Changing a minibinder against the lysozyme inhibitor LprI domain

The target, a bacterial lysozyme inhibitor LprI N-terminal domain-containing protein, had this sequence: MSMLASVLFVLAQAAAPAGVDTSKVDPKVAAQVPVITEKLRQWRGTWAAVDGKLACRTVKTSGDEEVDKIGCFATLTCVKPAYPELKAIADGKGTEDDKKLRMRAKLDSLQTCMTRHRGQGIAELALKRGKGA

The starting design was a 70-residue minibinder: MKKLSGFIIFLGDDEFLLVYIYKTKDGKVIAEISNASGDSVEVEVDEDDSFEELVEKALKAWEEFIRRKQ

The site combined a target strand, R44 to A48, with a neighbouring helical surface that included L107 and M114. The binder's first strand ran alongside the target strand, its second faced the helical surface, and its helix reached the target's R57 and V59. All structures and binding effects here were computed by a model, and none was measured.

Each variant was compared with the reference, the best design up to that point. Changes always name binder residues, and the partners they contact belong to the target.

From what the model said, I8→M with D13→E likely diminished binding. In the first strand, I8 had rested against W47 and L107 and hydrogen bonded to T46 through backbone, while the loop residue D13 only grazed R41. The variant could not be placed reliably, so contacts could not explain the loss.

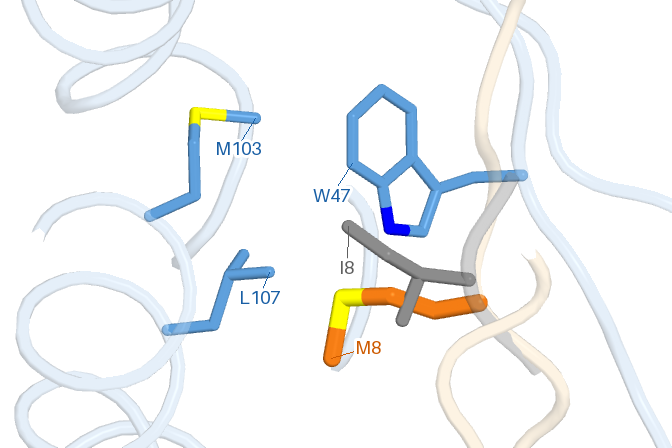
I8→M near the target's W47, M103 and L107, with the old side chain gray, the new one orange and target residues blue. Only one of the repeated predictions is pictured each time, with dashes for its possible hydrogen bonds; only those that persist from model to model count as bonds in the text.

With I9→W and E52→Y swapped in, the design ended up a weaker predicted binder. I9 had lain against R44, whereas tryptophan hardly reached G45 and T46. In the binder's helix, tyrosine still touched R57 but lacked the charge for glutamate's salt bridge. The pose shifted, pulling the binder's F10 off G45, W47 and T75.

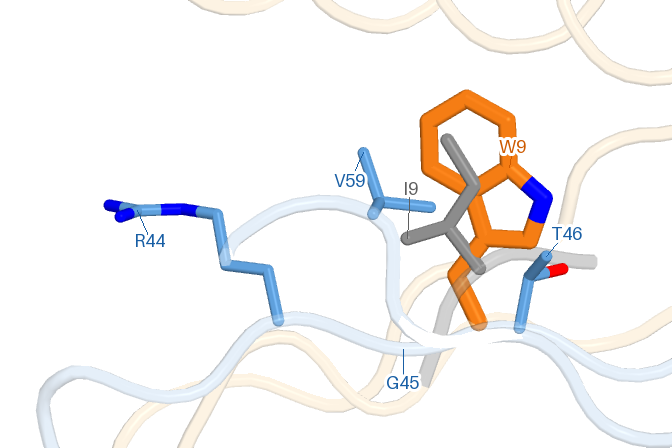
I9→W with the target's R44, G45, T46 and V59.

Following I8→L and G12→P, predicted binding was greatly reduced. No dependable pose emerged. The loop residue G12 had made backbone hydrogen bonds to W43 and R118. Proline has no amide hydrogen and restricts the backbone, so it may have disrupted that loop, although leucine's part could not be separated.

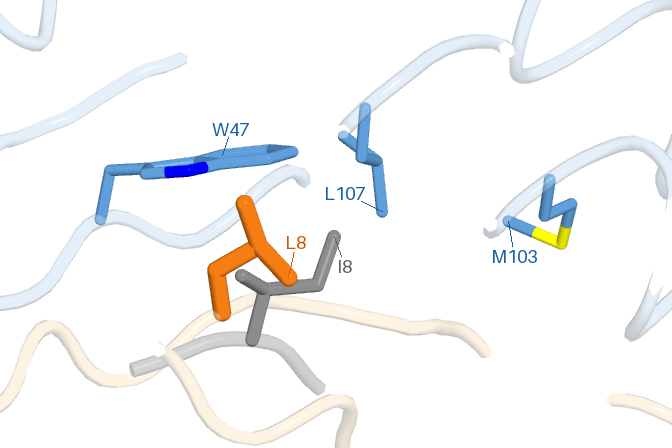
I8→L with the target's W47, M103 and L107.

According to the model, F16→I with S37→T likely enhanced binding. In the second strand, F16 had lain across R104, L107 and D108. Isoleucine instead met L107 and M114, a more uniformly nonpolar setting that plausibly suited it. Loop position 37 had no lasting contact before or after. Both changes entered the reference.

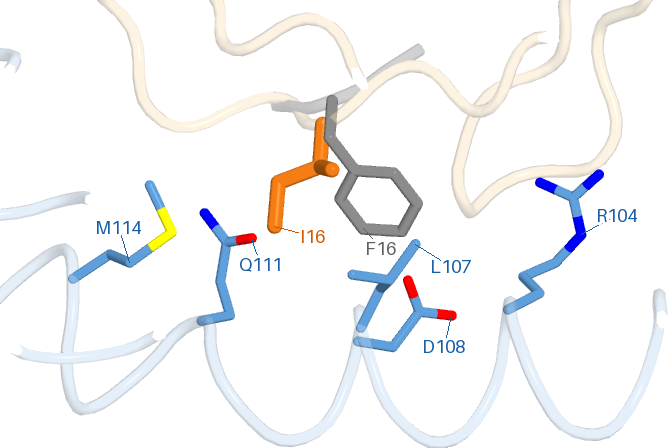
F16→I with the target's R104, L107, D108, Q111 and M114.

Swapping in F10→Q and D14→N left the design predicted to bind much like the reference. F10 had filled a largely hydrophobic patch including W43, W47, V79 and M114. Glutamine kept only W43 and G45, including the backbone bond to G45. In the loop, N14 lost the R118 salt bridge but still hydrogen bonded to Q111 and T115. The ring therefore seemed dispensable, but neither change was kept.

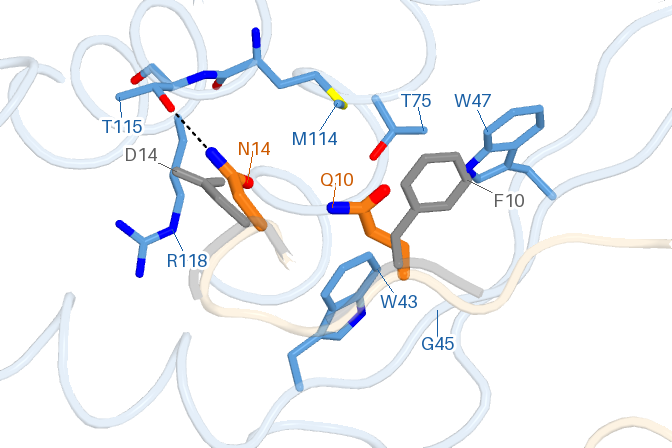
F10→Q and D14→N with the target's W43, G45, W47, M114, T115 and R118.

After L11→V and I16→V, computed binding was reduced. The loop residue L11 had leaned on R44, which the shorter valine scarcely reached. V16 kept M114 and added L110 and Q111, but left L107. The binder's I8 also lost T46 and W47, suggesting a loosened first strand.

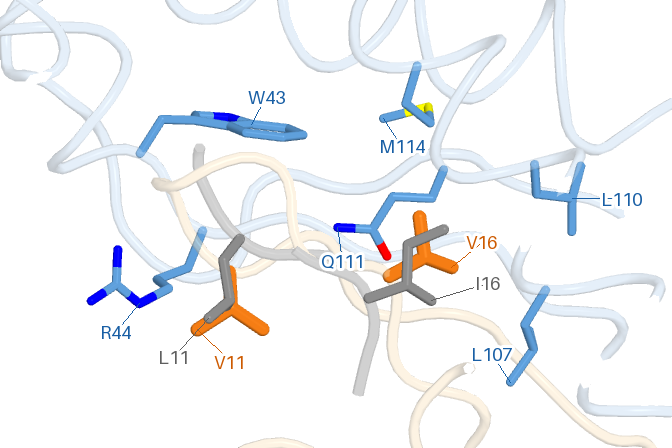
L11→V and I16→V with the target's W43, R44, L107, L110, Q111 and M114.

The model indicated that Y22→F with E32→N likely diminished binding. Y22, in the second strand, had no steady partner, and phenylalanine gained E96 and K100. In the third strand, N32 still touched K100 but gave up glutamate's salt bridge, which may have outweighed that gain.

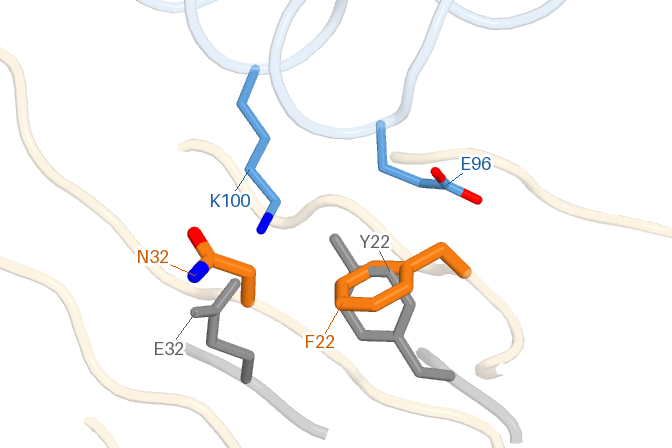
Y22→F and E32→N with the target's E96 and K100.

With L11→I and L59→F in place, the design ended up a much weaker predicted binder. I11 left R44 for W43 and M114 and bonded to the G45 backbone, as the binder's F10 had done, suggesting that the strand had slipped. In the helix, F59 retained leucine's contact with R44 and added V59.

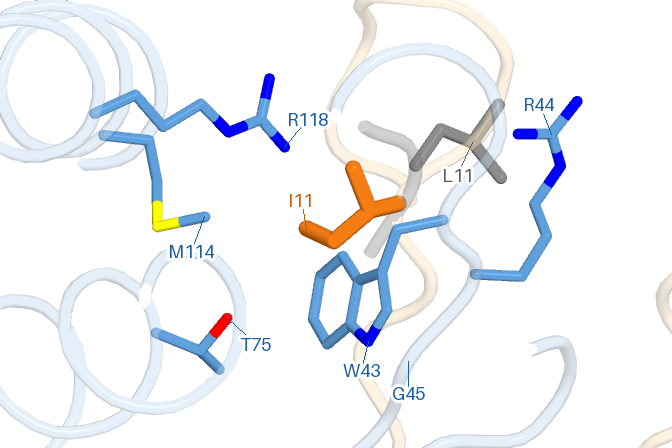
L11→I with the target's W43, R44, G45, T75, M114 and R118.

Following L11→I and F51→I, predicted binding fell sharply. I11 again traded R44 for the G45 backbone. In the helix, F51 had covered T46, whereas isoleucine merely brushed A48, and the pose shifted. Valine and isoleucine both branch next to the backbone, a shape that perhaps fitted position 11 poorly, though neither was tested alone.

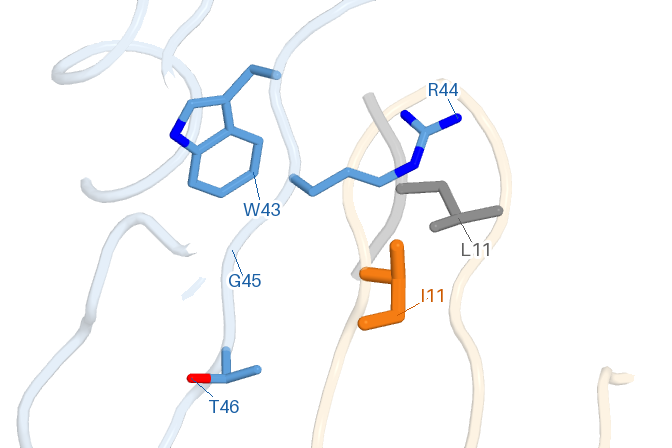
L11→I with the target's W43, R44, G45 and T46.

By the model's account, F10→Y with L59→F likely diminished binding greatly. Tyrosine kept W43, M114 and the G45 backbone bond but lost W47, T75 and V79, perhaps because its hydroxyl did not fit there. F59 touched R44, V59 and K60. Having now appeared in two large losses, it was also suspect.

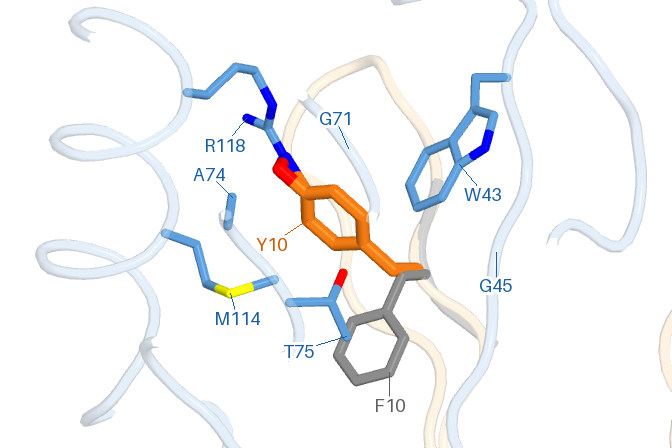
F10→Y with the target's W43, G45, T75, M114 and R118.

Swapping in I8→K and I9→L gave a weaker predicted binder. Lysine barely met T46, while L9, replacing a residue that had only grazed G45, took over I8's contacts with T46, W47 and L107. The binder's L11 likewise took the G45 bond from F10. The strand apparently slid by one residue, possibly keeping the charge out of a hydrophobic site.

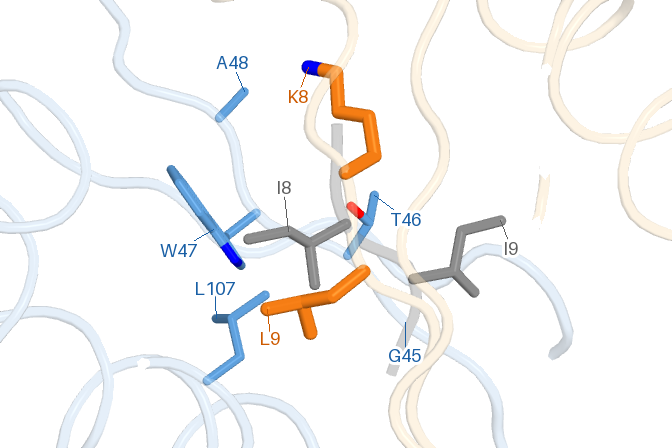
I8→K and I9→L with the target's G45, T46, W47, A48 and L107.

Following F10→I and L18→P, predicted binding was essentially unaltered. I10 only skimmed R44 and G45, and position 18, in the second strand, moved from M103 to R104 and L107. New contacts from the binder's L4 to A90 and F7 to L86 may have compensated, but so even an outcome was hard to explain. The reference stayed.

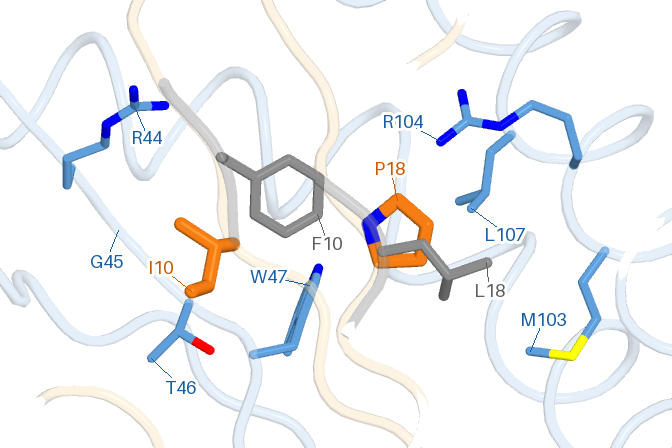
F10→I and L18→P with the target's R44, G45, W47, M103, R104 and L107.

From what the model said, F10→D with L18→F likely enhanced binding. Aspartate gave up much of the ring's packing but kept W43 and the G45 backbone bond, and it formed a salt bridge with R118. F18 extended beyond M103 to L86, K87 and L107, while the binder's I8 gained a backbone bond to W47. Charge pairing and fuller hydrophobic cover could each have helped, and both changes were carried forward.

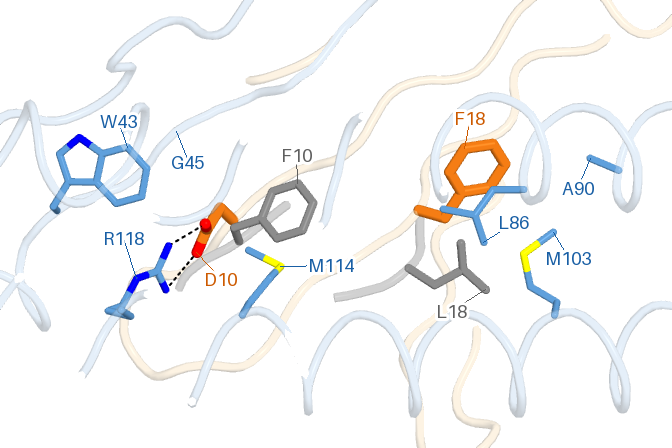
F10→D and L18→F with the target's W43, G45, L86, M103 and R118.

With G6→Q and F51→M swapped in, the design ended up a far weaker predicted binder. G6, in the first strand, had made a backbone hydrogen bond to Y83. Glutamine lost it, perhaps for lack of room. Methionine kept only A48 from F51's contacts with T46, A48 and R57.

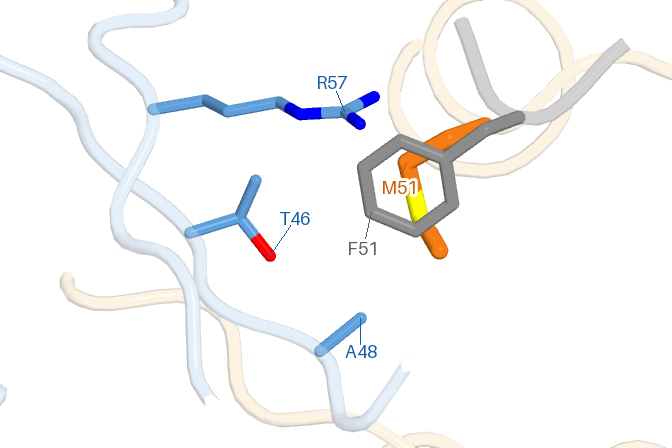
F51→M with the target's T46, A48 and R57.

After I8→F and E52→L, computed binding was reduced. The binder adopted a different pose, with F8 against K69, C72 and F73 instead of W47, Y83 and L86. Leucine could not maintain the R57 salt bridge. Either extra bulk or lost charge might have unseated the original arrangement.

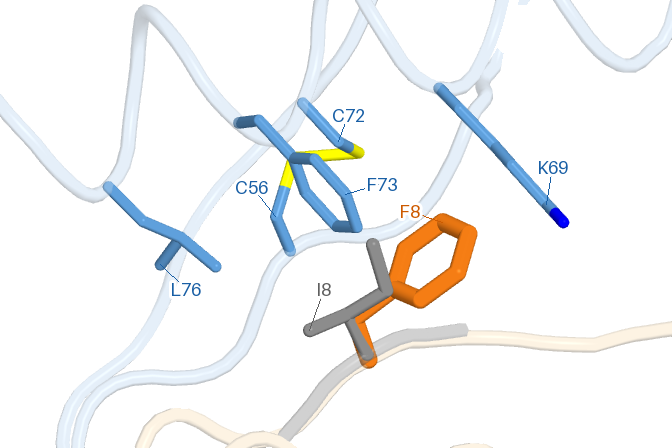
I8→F with the target's C56, K69, C72, F73 and L76, the old binder laid onto the new pose.

The model suggested that F7→Y with F51→L likely diminished binding greatly. F7 had rested on A48 from the first strand, and no trustworthy pose remained to show what went wrong. Still, isoleucine, methionine and leucine at position 51 had all accompanied large losses, hinting that a flat ring suited the surface of the target strand.

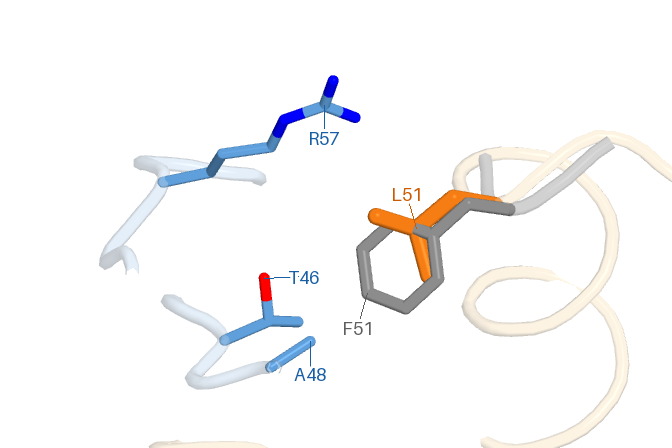
F51→L with the target's T46, A48 and R57, the variant laid onto the earlier design's pose.

Swapping in K3→R and A36→K produced a much weaker predicted binder. Its placement was uncertain. Both positions lay in loops, K3 near the like-charged K99 and A36 against L107 and D108. Arginine would preserve any repulsion, and lysine may have been too long for alanine's space.

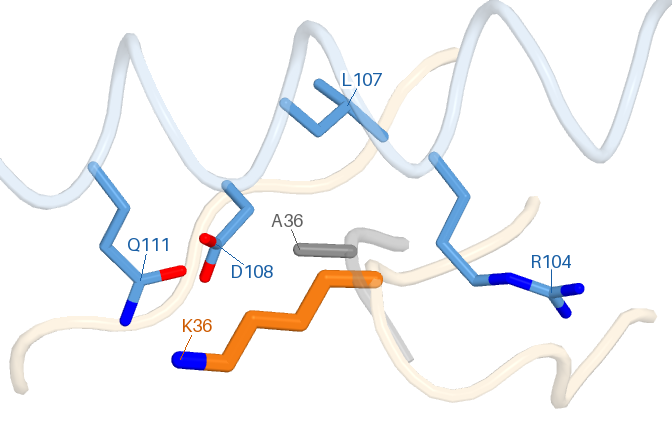
A36→K with the target's R104, L107, D108 and Q111.

Following D14→N and S40→I, predicted binding was enhanced. D14 by now barely reached Q111 and T115, whereas asparagine settled against T115. In the fourth strand, S40 had lacked a steady partner, and isoleucine met K100, probably along its hydrocarbon stem. The credit could not be divided, and both changes joined the reference.

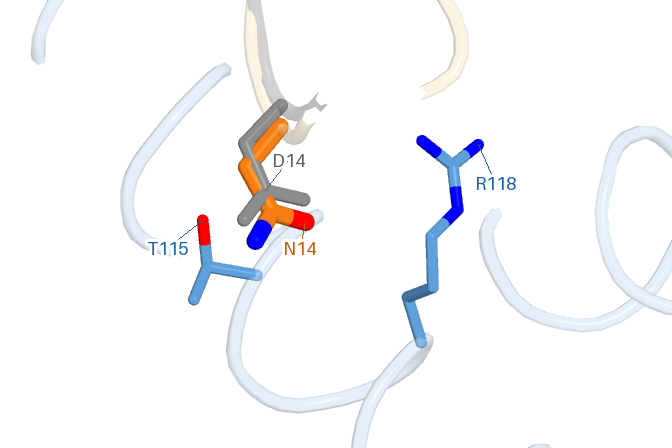
D14→N with the target's T115 and R118.

According to the model, A36→D with E63→D likely diminished binding greatly. D36 lost L107 and D108, plausibly repelled by the latter. In the helix, the shorter D63 lost glutamate's salt bridge with R44. The pose shifted, and the binder's G6 and I8 came away from Y83.

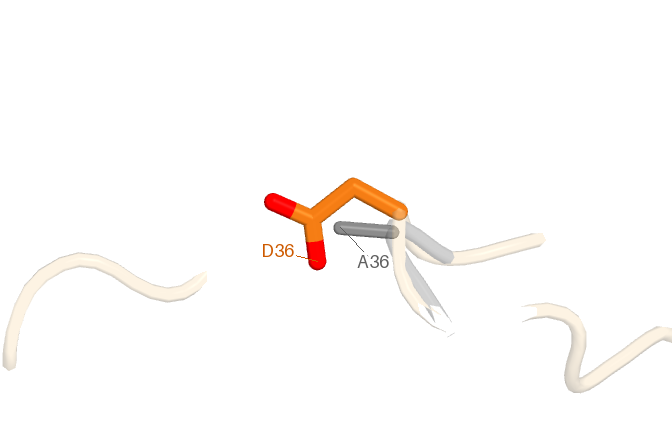
A36→D with the old binder laid onto the new pose and no target residue close enough to be drawn.

The best design carried F10→D, D14→N, F16→I, L18→F, S37→T and S40→I. It had a confidently modelled interface and was predicted to bind far better than the start: MKKLSGFIIDLGDNEILFVYIYKTKDGKVIAEISNATGDIVEVEVDEDDSFEELVEKALKAWEEFIRRKQ

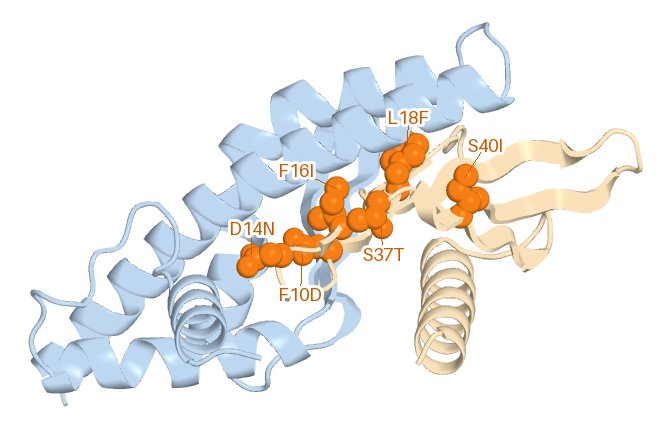
The whole final complex, with the target pale blue, the binder pale orange and side chains that differ from the start as orange spheres.

Because changes came in pairs, preferences at single positions remained inferences. The predictions favored a first strand held in register, with backbone bonds from the binder's I8 and D10 to the target's W47 and G45, and glycine at position 6 beside Y83. They favored hydrophobic side chains of particular shapes: I8 against W47, Y83 and L86, L11 on R44, I16 against L107 and M114, F18 between L86 and M103, I40 on K100, and F51 over T46 and A48.

Around that core, the predictions favored acidic residues facing the target's arginines, namely D10 at R118, E52 at R57 and E63 at R44, along with a neutral N14 at T115 and a small A36 beside L107. They disfavored charge at positions 8 and 36, valine or isoleucine at 11, proline at 12, phenylalanine at 59, and loss of the ring at 51.